Researcher: The target is a signal transduction protein from Nitrospinaceae.

Target sequence: MESIESQMTTPVINIYSEATAKEAAQLMKEKRIGSLLIKGYEGYVGIVSEKDLLYKVVGEDLPPNTVRLSSIMTESILSIEKTASSSKASILMLKYKINHLAITENDDIVGILSIKDLVHTKEKQSS

Starting minibinder: SEEDEEALELLEEMAELFPELRGVIDERIKSGEDLKRILDDFTKMFPKVILAAVEFGLSDEEVQELMEEKVEEMERRRRRR

Structure prediction before any mutation:
């Protein structure tokens, strides 16, 4: 059974909640990632995805440099322990209709698992 | 075994969360198939459903329909082996 730890994206890429949507998009482009953990005063306070930027900024015709991440982020960070199976992660993603989970170790966020991490592994094993 | 107990627990949780899967899950368990294989088959299918649901903003009903379609496809492939 495949573990989440072997499939998750590390290191954790994050940005402060006071940053703009433009800065988030630039960081996503530079690091080639589709989501960012949002850092506040006392740790992580939310998550923002490419879909948030598309729907809540571009789709609302808002200038990206005027939109703070605190106003568009998802404040509830769904997470799963790094030792859990990829099967459990897939069940959670389907239940909540999300394509990413924060990965924890002893309550600390140490990575992000995306749905692409799960799909990519299976497609490469053909032939 | 401990792995079999975990697989059964996850399969039961899956059937409770997604009632449309209950029949196929129960049938495969009753046939004596390896529990981990059953779990792996369903969870390999889930990412494709999740991607579509998120990308296209599918309703719960549309997710259910897509899931039923993918299960049917999965079962056809399994029987051909």

Modeller: Every structure and binding outcome here is predicted, not measured.

Researcher: How is the bound state affected by mutating the binder's glutamate 6 to tyrosine, phenylalanine 18 to leucine and aspartate 60 to glutamate?

Modeller: It is predicted to be destabilised. Tyr6 gains a hydrogen bond to target Ser85, and Glu60 keeps the salt bridge to target Lys97, but the smaller loop residue Leu18 loses target Lys95. That lost packing may contribute.

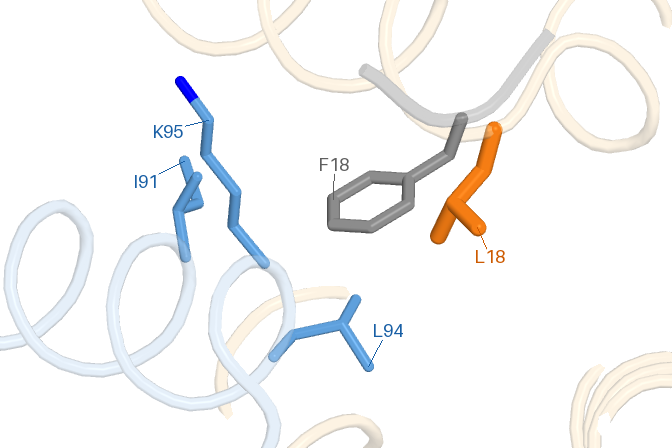
Phenylalanine 18 to leucine near target Leu94 and Lys95, with the old side chain gray, the new orange and target residues blue. Throughout, dashed lines are the polar contacts of just the one model drawn; a bond that most other predictions lack is treated as absent in the text.

Researcher: Claim: mutating leucine 10 to arginine, leucine 17 to glutamine and isoleucine 50 to valine beats the running best. Agree or disagree?

Modeller: Disagree; predicted binding is worse. Arg10 leaves target Lys88 and Ile91 to pair with target Glu2, Gln17 trades target Lys95 for Ile91, and Val50 loses target Met93 and Asn99. The whole binder shifts.

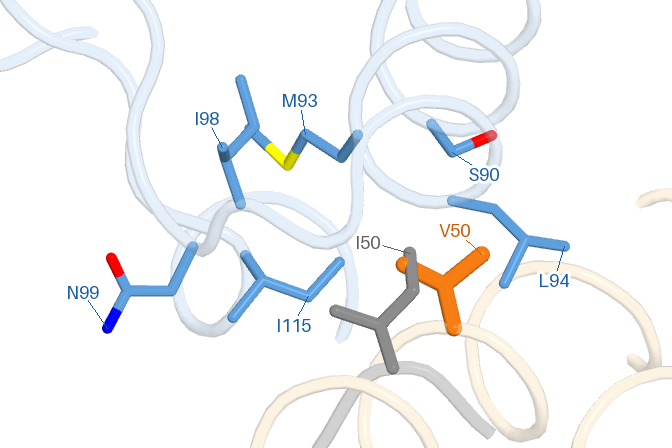
Isoleucine 50 to valine near target Met93, Leu94 and Ile115.

Researcher: Does the variant with valine 49 to glutamate and valine 63 to alanine lose affinity?

Modeller: Yes, predicted affinity falls sharply, and no reliable complex emerges. The original valines lie against target Leu94 and Lys97, respectively. A charge beside leucine is probably costly, though neither mutation is isolated.

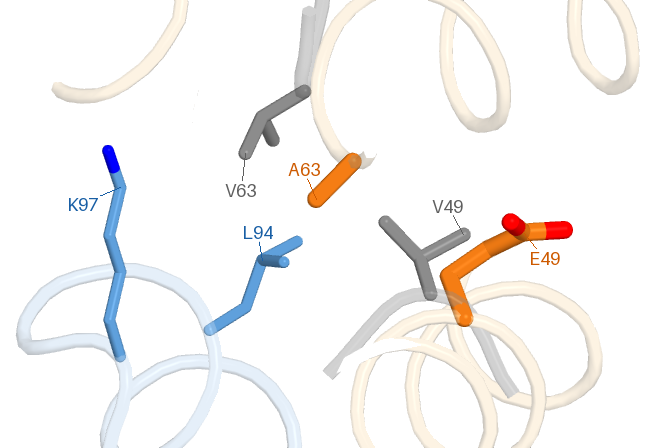
Valine 49 to glutamate and valine 63 to alanine near target Leu94 and Lys97.

Researcher: Are lysine 44 to tyrosine, phenylalanine 46 to serine and aspartate 60 to glutamate an improvement?

Modeller: No, a large predicted regression, leaving the binder's placement uncertain. Phe46, on helix 3, covers target Ser90, Ile91 and Leu94, so losing its ring is a plausible cause.

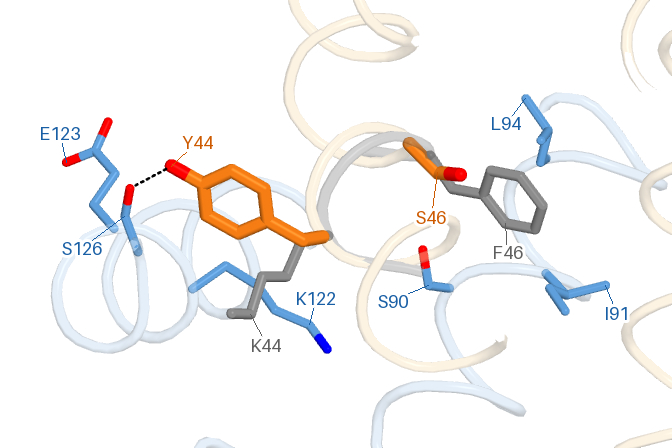
Phenylalanine 46 to serine and lysine 44 to tyrosine near target Ile91, Leu94 and Lys122.

Researcher: Is binding lower or higher after valine 54 to tyrosine?

Modeller: Lower, as modelled. Tyr54 hydrogen-bonds to target Lys51 but gives up valine's packing against target Lys97 and Ile98, while binder Leu51 loses target Ile115. The trade appears unfavourable.

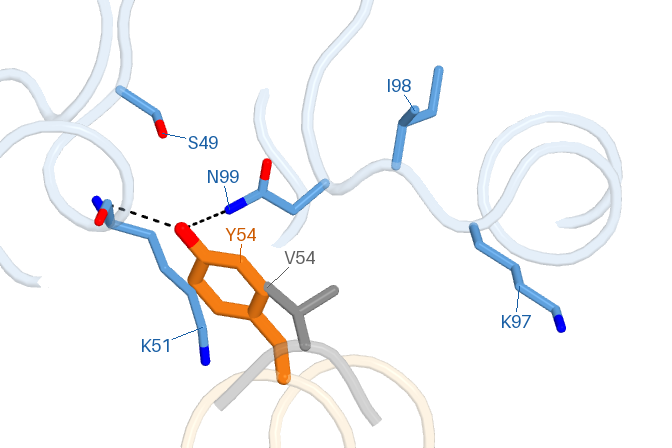
Valine 54 to tyrosine near target Lys51, Lys97 and Ile98.

Researcher: Quick question: does leucine 10 to arginine alone help?

Modeller: No, predicted binding is far worse, with no dependable docking. Leu10, on helix 1, rests against target Lys88 and Ile91, where a positive charge probably fits poorly. The contacts don't establish why the earlier Arg10 variant suffers less.

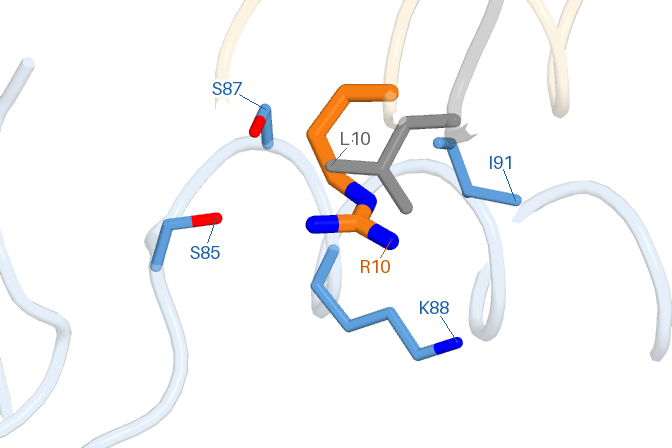
Leucine 10 to arginine near target Lys88 and Ile91.

Researcher: How would you characterise the impact of isoleucine 50 to glycine?

Modeller: The modelled bound state is stabilised, and this variant replaces the starting design as the running best. Isoleucine's packing against target Met93, Leu94, Asn99 and Ile115 nearly vanishes, while binder Pro47 trades target Ile115 for Ser90 and Leu118. Removing bulk may let helix 3 settle better.

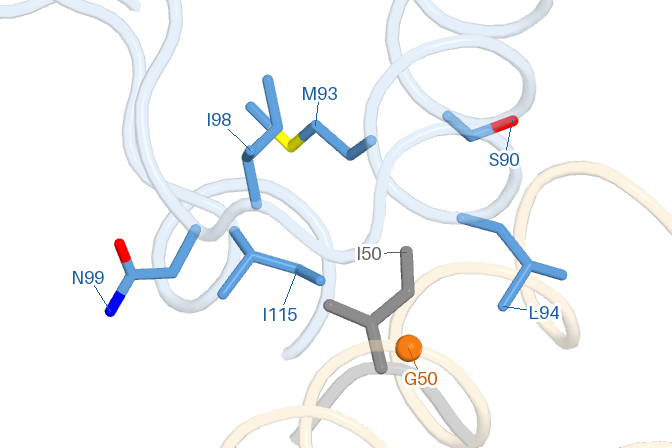
Isoleucine 50 to glycine near target Met93, Leu94, Asn99 and Ile115.

Researcher: Claim: adding lysine 48 to glutamate and aspartate 60 to tyrosine makes a better binder. Agree?

Modeller: Disagree; predicted binding is far worse, without a trustworthy bound structure. Lys48 only grazes target Val119, whereas Asp60, on helix 4, pairs with target Lys97. Losing that salt bridge is the likelier cause.

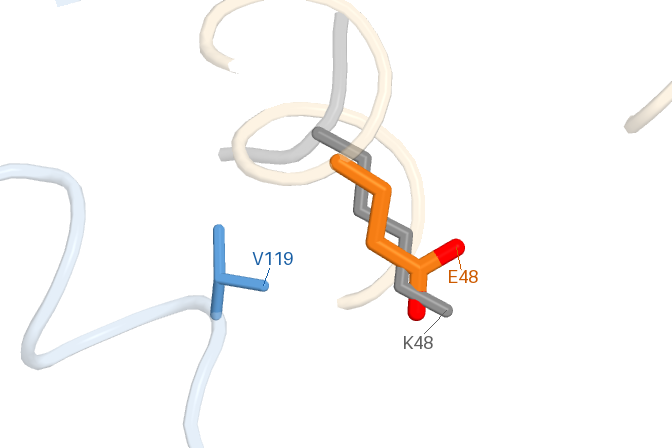
Lysine 48 to glutamate near target Val119.

Researcher: Does the variant with alanine 53 to arginine and valine 54 to tyrosine lose affinity?

Modeller: No, it gains predicted affinity and becomes the running best. Where alanine has no steady contact, Arg53 hydrogen-bonds to target Asn99 and the backbone of target Met93 and Ile98; arginine's several donors suit backbone carbonyls. Tyr54 lies against target Lys51, Asn99, Ile115 and Lys116. Since tyrosine alone hurts the starting design, its fit probably depends on Gly50, Arg53 or both.

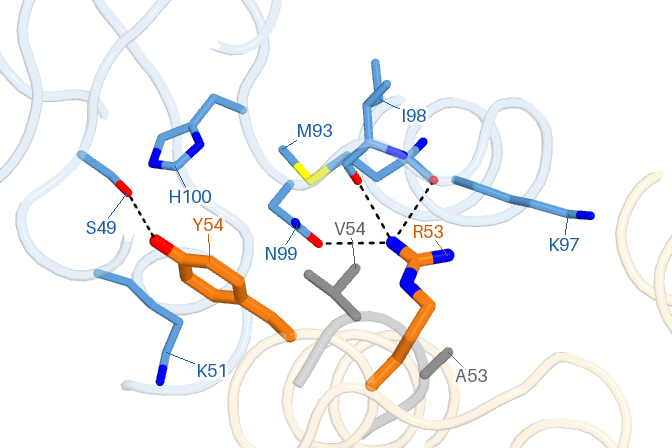
Alanine 53 to arginine and valine 54 to tyrosine near target Lys51, Met93, Ile98 and Asn99.

Researcher: Do lysine 44 to glycine, proline 47 to isoleucine and leucine 51 to glutamine improve binding?

Modeller: Yes, a predicted improvement, and all three carry forward. Gln51 keeps leucine's contact with target Ile115, and its amide adds hydrogen bonds to the target backbone at Ile115 and Leu118. Ile47 sits against target Leu118 and His120, and Gly44 just brushes the latter. Removing proline may also steady the helix, but the contributions cannot be separated.

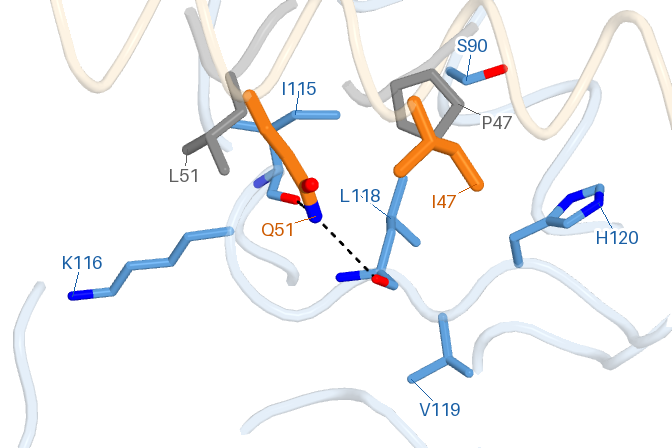
Proline 47 to isoleucine and leucine 51 to glutamine near target Ile115, Leu118 and His120.

Researcher: Is binding lower or higher after aspartate 40 to methionine and tyrosine 54 to threonine?

Modeller: Predicted binding is lower. Met40 lacks Asp40's backbone hydrogen bond with target His120. Thr54 hydrogen-bonds to target Asn99 but misses His100 and Lys116, and binder Gln51 loses its bonds to the target backbone.

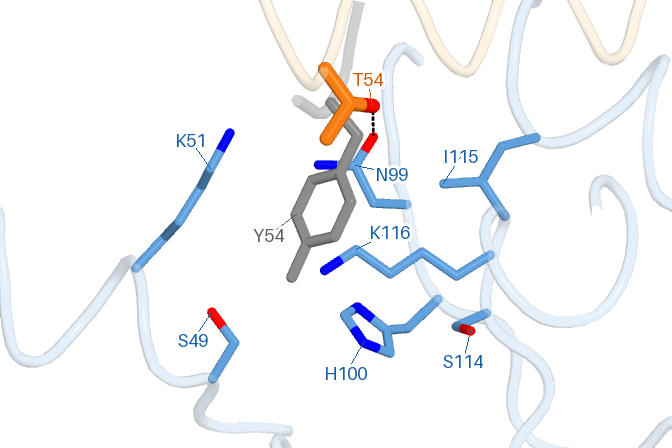
Tyrosine 54 to threonine near target Asn99, His100 and Lys116.

Researcher: Briefly, do phenylalanine 18 to valine and tyrosine 54 to glutamine help?

Modeller: No, the variant is expected to bind worse. Val18 no longer reaches target Leu94, and Gln54 retains only target Asn99 and Ile115. Losing either ring's broad surface could be responsible.

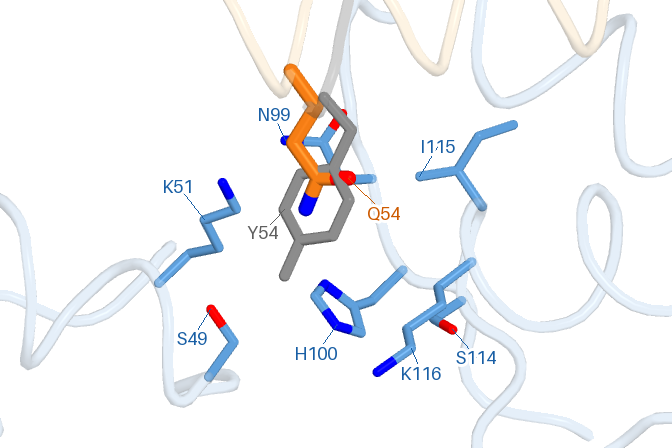
Tyrosine 54 to glutamine near target Lys51, Asn99 and Ile115.

Researcher: What happens to the bound state with leucine 10 to isoleucine, lysine 36 to arginine and leucine 39 to glutamate?

Modeller: Its predicted stability is essentially unaltered, so the running best stays. Ile10 preserves packing against target Lys88 and Ile91. Arg36 avoids the like charge of target Lys124, and Glu39 swaps packing for a hydrogen bond to target Ser87, but binder Asp40 nears target Glu2. These effects may cancel.

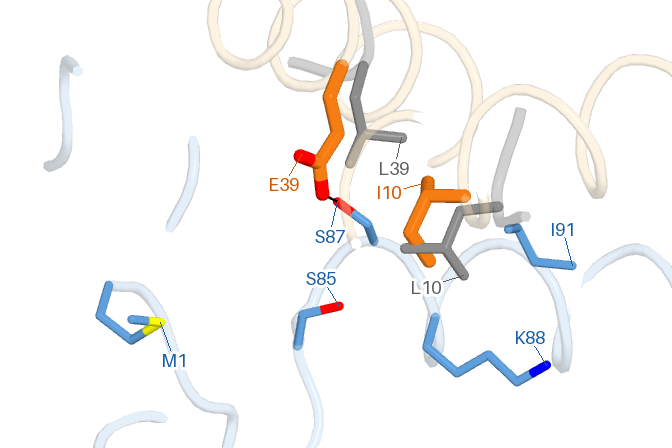
Leucine 10 to isoleucine and leucine 39 to glutamate near target Ser87, Lys88 and Ile91.

Researcher: Claim: the arginine 37 to aspartate variant beats the running best. Agree or disagree?

Modeller: Disagree; predicted binding is about equal, and the mutation is not kept. Neither residue steadily touches the target, which probably explains why reversing the charge matters little.

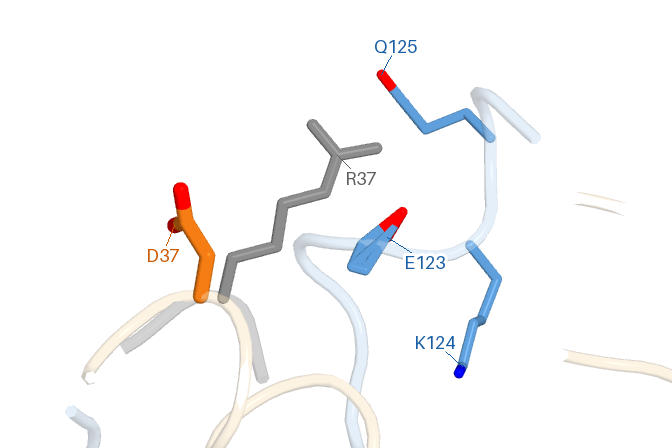
Arginine 37 to aspartate, shown with target Glu123, Lys124 and Gln125.

Researcher: Does the phenylalanine 46 to tyrosine variant lose affinity?

Modeller: No, computed affinity is preserved, though Phe46 stays. Both rings cover target Ser90, Ile91 and Leu94, and the hydroxyl adds no hydrogen bond to the target.

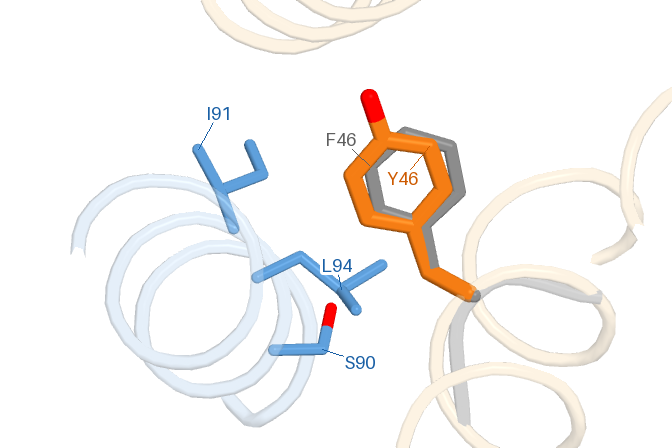
Phenylalanine 46 to tyrosine near target Ser90, Ile91 and Leu94.

Researcher: Are glutamate 13 to valine, glycine 44 to glutamate and arginine 53 to leucine an improvement?

Modeller: No, a predicted regression. Val13 forfeits the salt bridge to target Lys88, and Glu44 finds no steady partner. Leu53 still touches target Lys97 but lacks arginine's hydrogen bonds. The lost polar contacts probably matter.

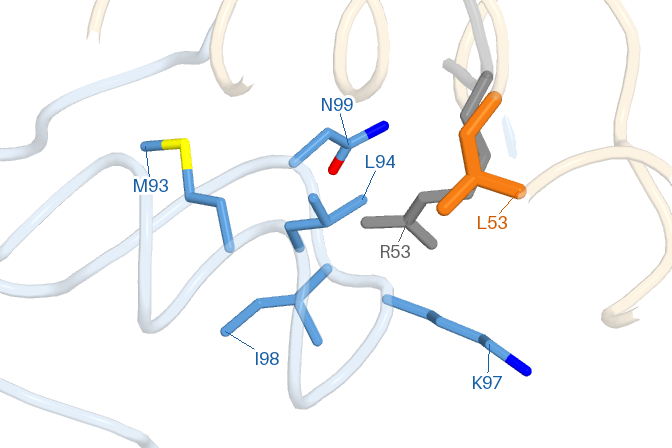
Arginine 53 to leucine near target Met93, Lys97, Ile98 and Asn99.

Researcher: Is binding lower or higher after phenylalanine 46 to threonine and tyrosine 54 to glycine?

Modeller: Lower, by prediction. Thr46 hydrogen-bonds to target Ser90 but loses Ile91, and Gly54 offers only a backbone hydrogen bond to target Lys51. These bonds apparently cannot replace aromatic packing.

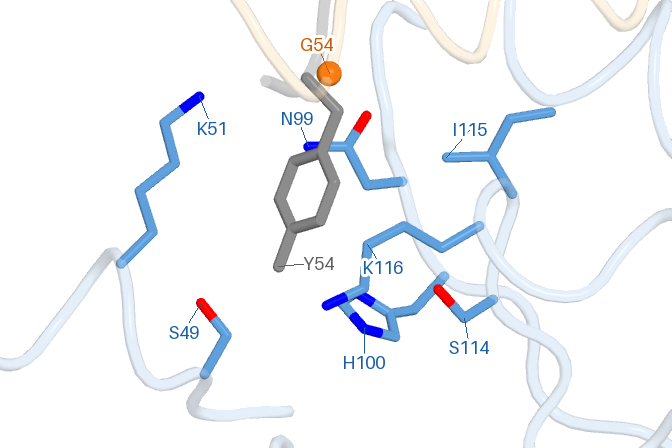
Tyrosine 54 to glycine near target Lys51, Asn99 and Ile115.

Researcher: Which design is best overall?

Modeller: The one combining lysine 44 to glycine, proline 47 to isoleucine, isoleucine 50 to glycine, leucine 51 to glutamine, alanine 53 to arginine and valine 54 to tyrosine. It is predicted to bind far better than the start, with a confidently modelled interface.

Final sequence: SEEDEEALELLEEMAELFPELRGVIDERIKSGEDLKRILDDFTGMFIKVGQARYEFGLSDEEVQELMEEKVEEMERRRRRR

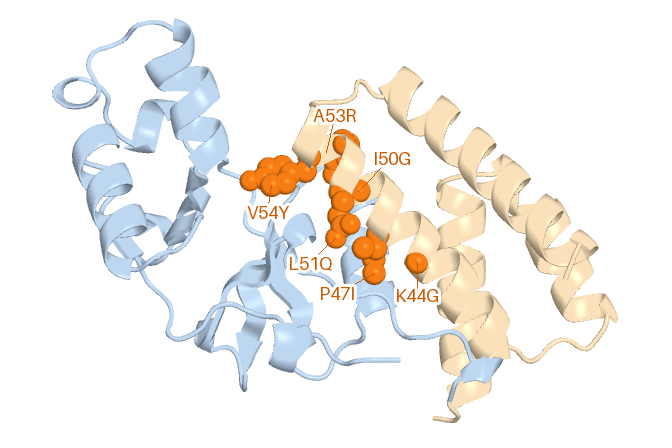
The final complex, with the target pale blue, the binder pale orange and mutated side chains as orange spheres.

Researcher: What does this target want from a binder?

Modeller: The predictions favour hydrophobic cover over target Ile91 and Leu94, including leucine or isoleucine at binder position 10, Phe18, an aromatic ring at 46 and Val49. Beside these, the binder's acidic Glu13 and Asp60 pair with target Lys88 and Lys97.

Along helix 3, they favour tiny Gly50, hydrophobic Ile47, and hydrogen-bond donors Gln51 and Arg53 reaching the target backbone, with Tyr54 in that setting. Of these mutations, only Gly50 shows its benefit in isolation.

They argue against arginine at 10 and tyrosine at 54 without its accompanying changes. Less certainly, because the mutations come in groups, they also disfavour a charge at 49, losing the acid at 60, and removing the rings at 18, 46 or 54.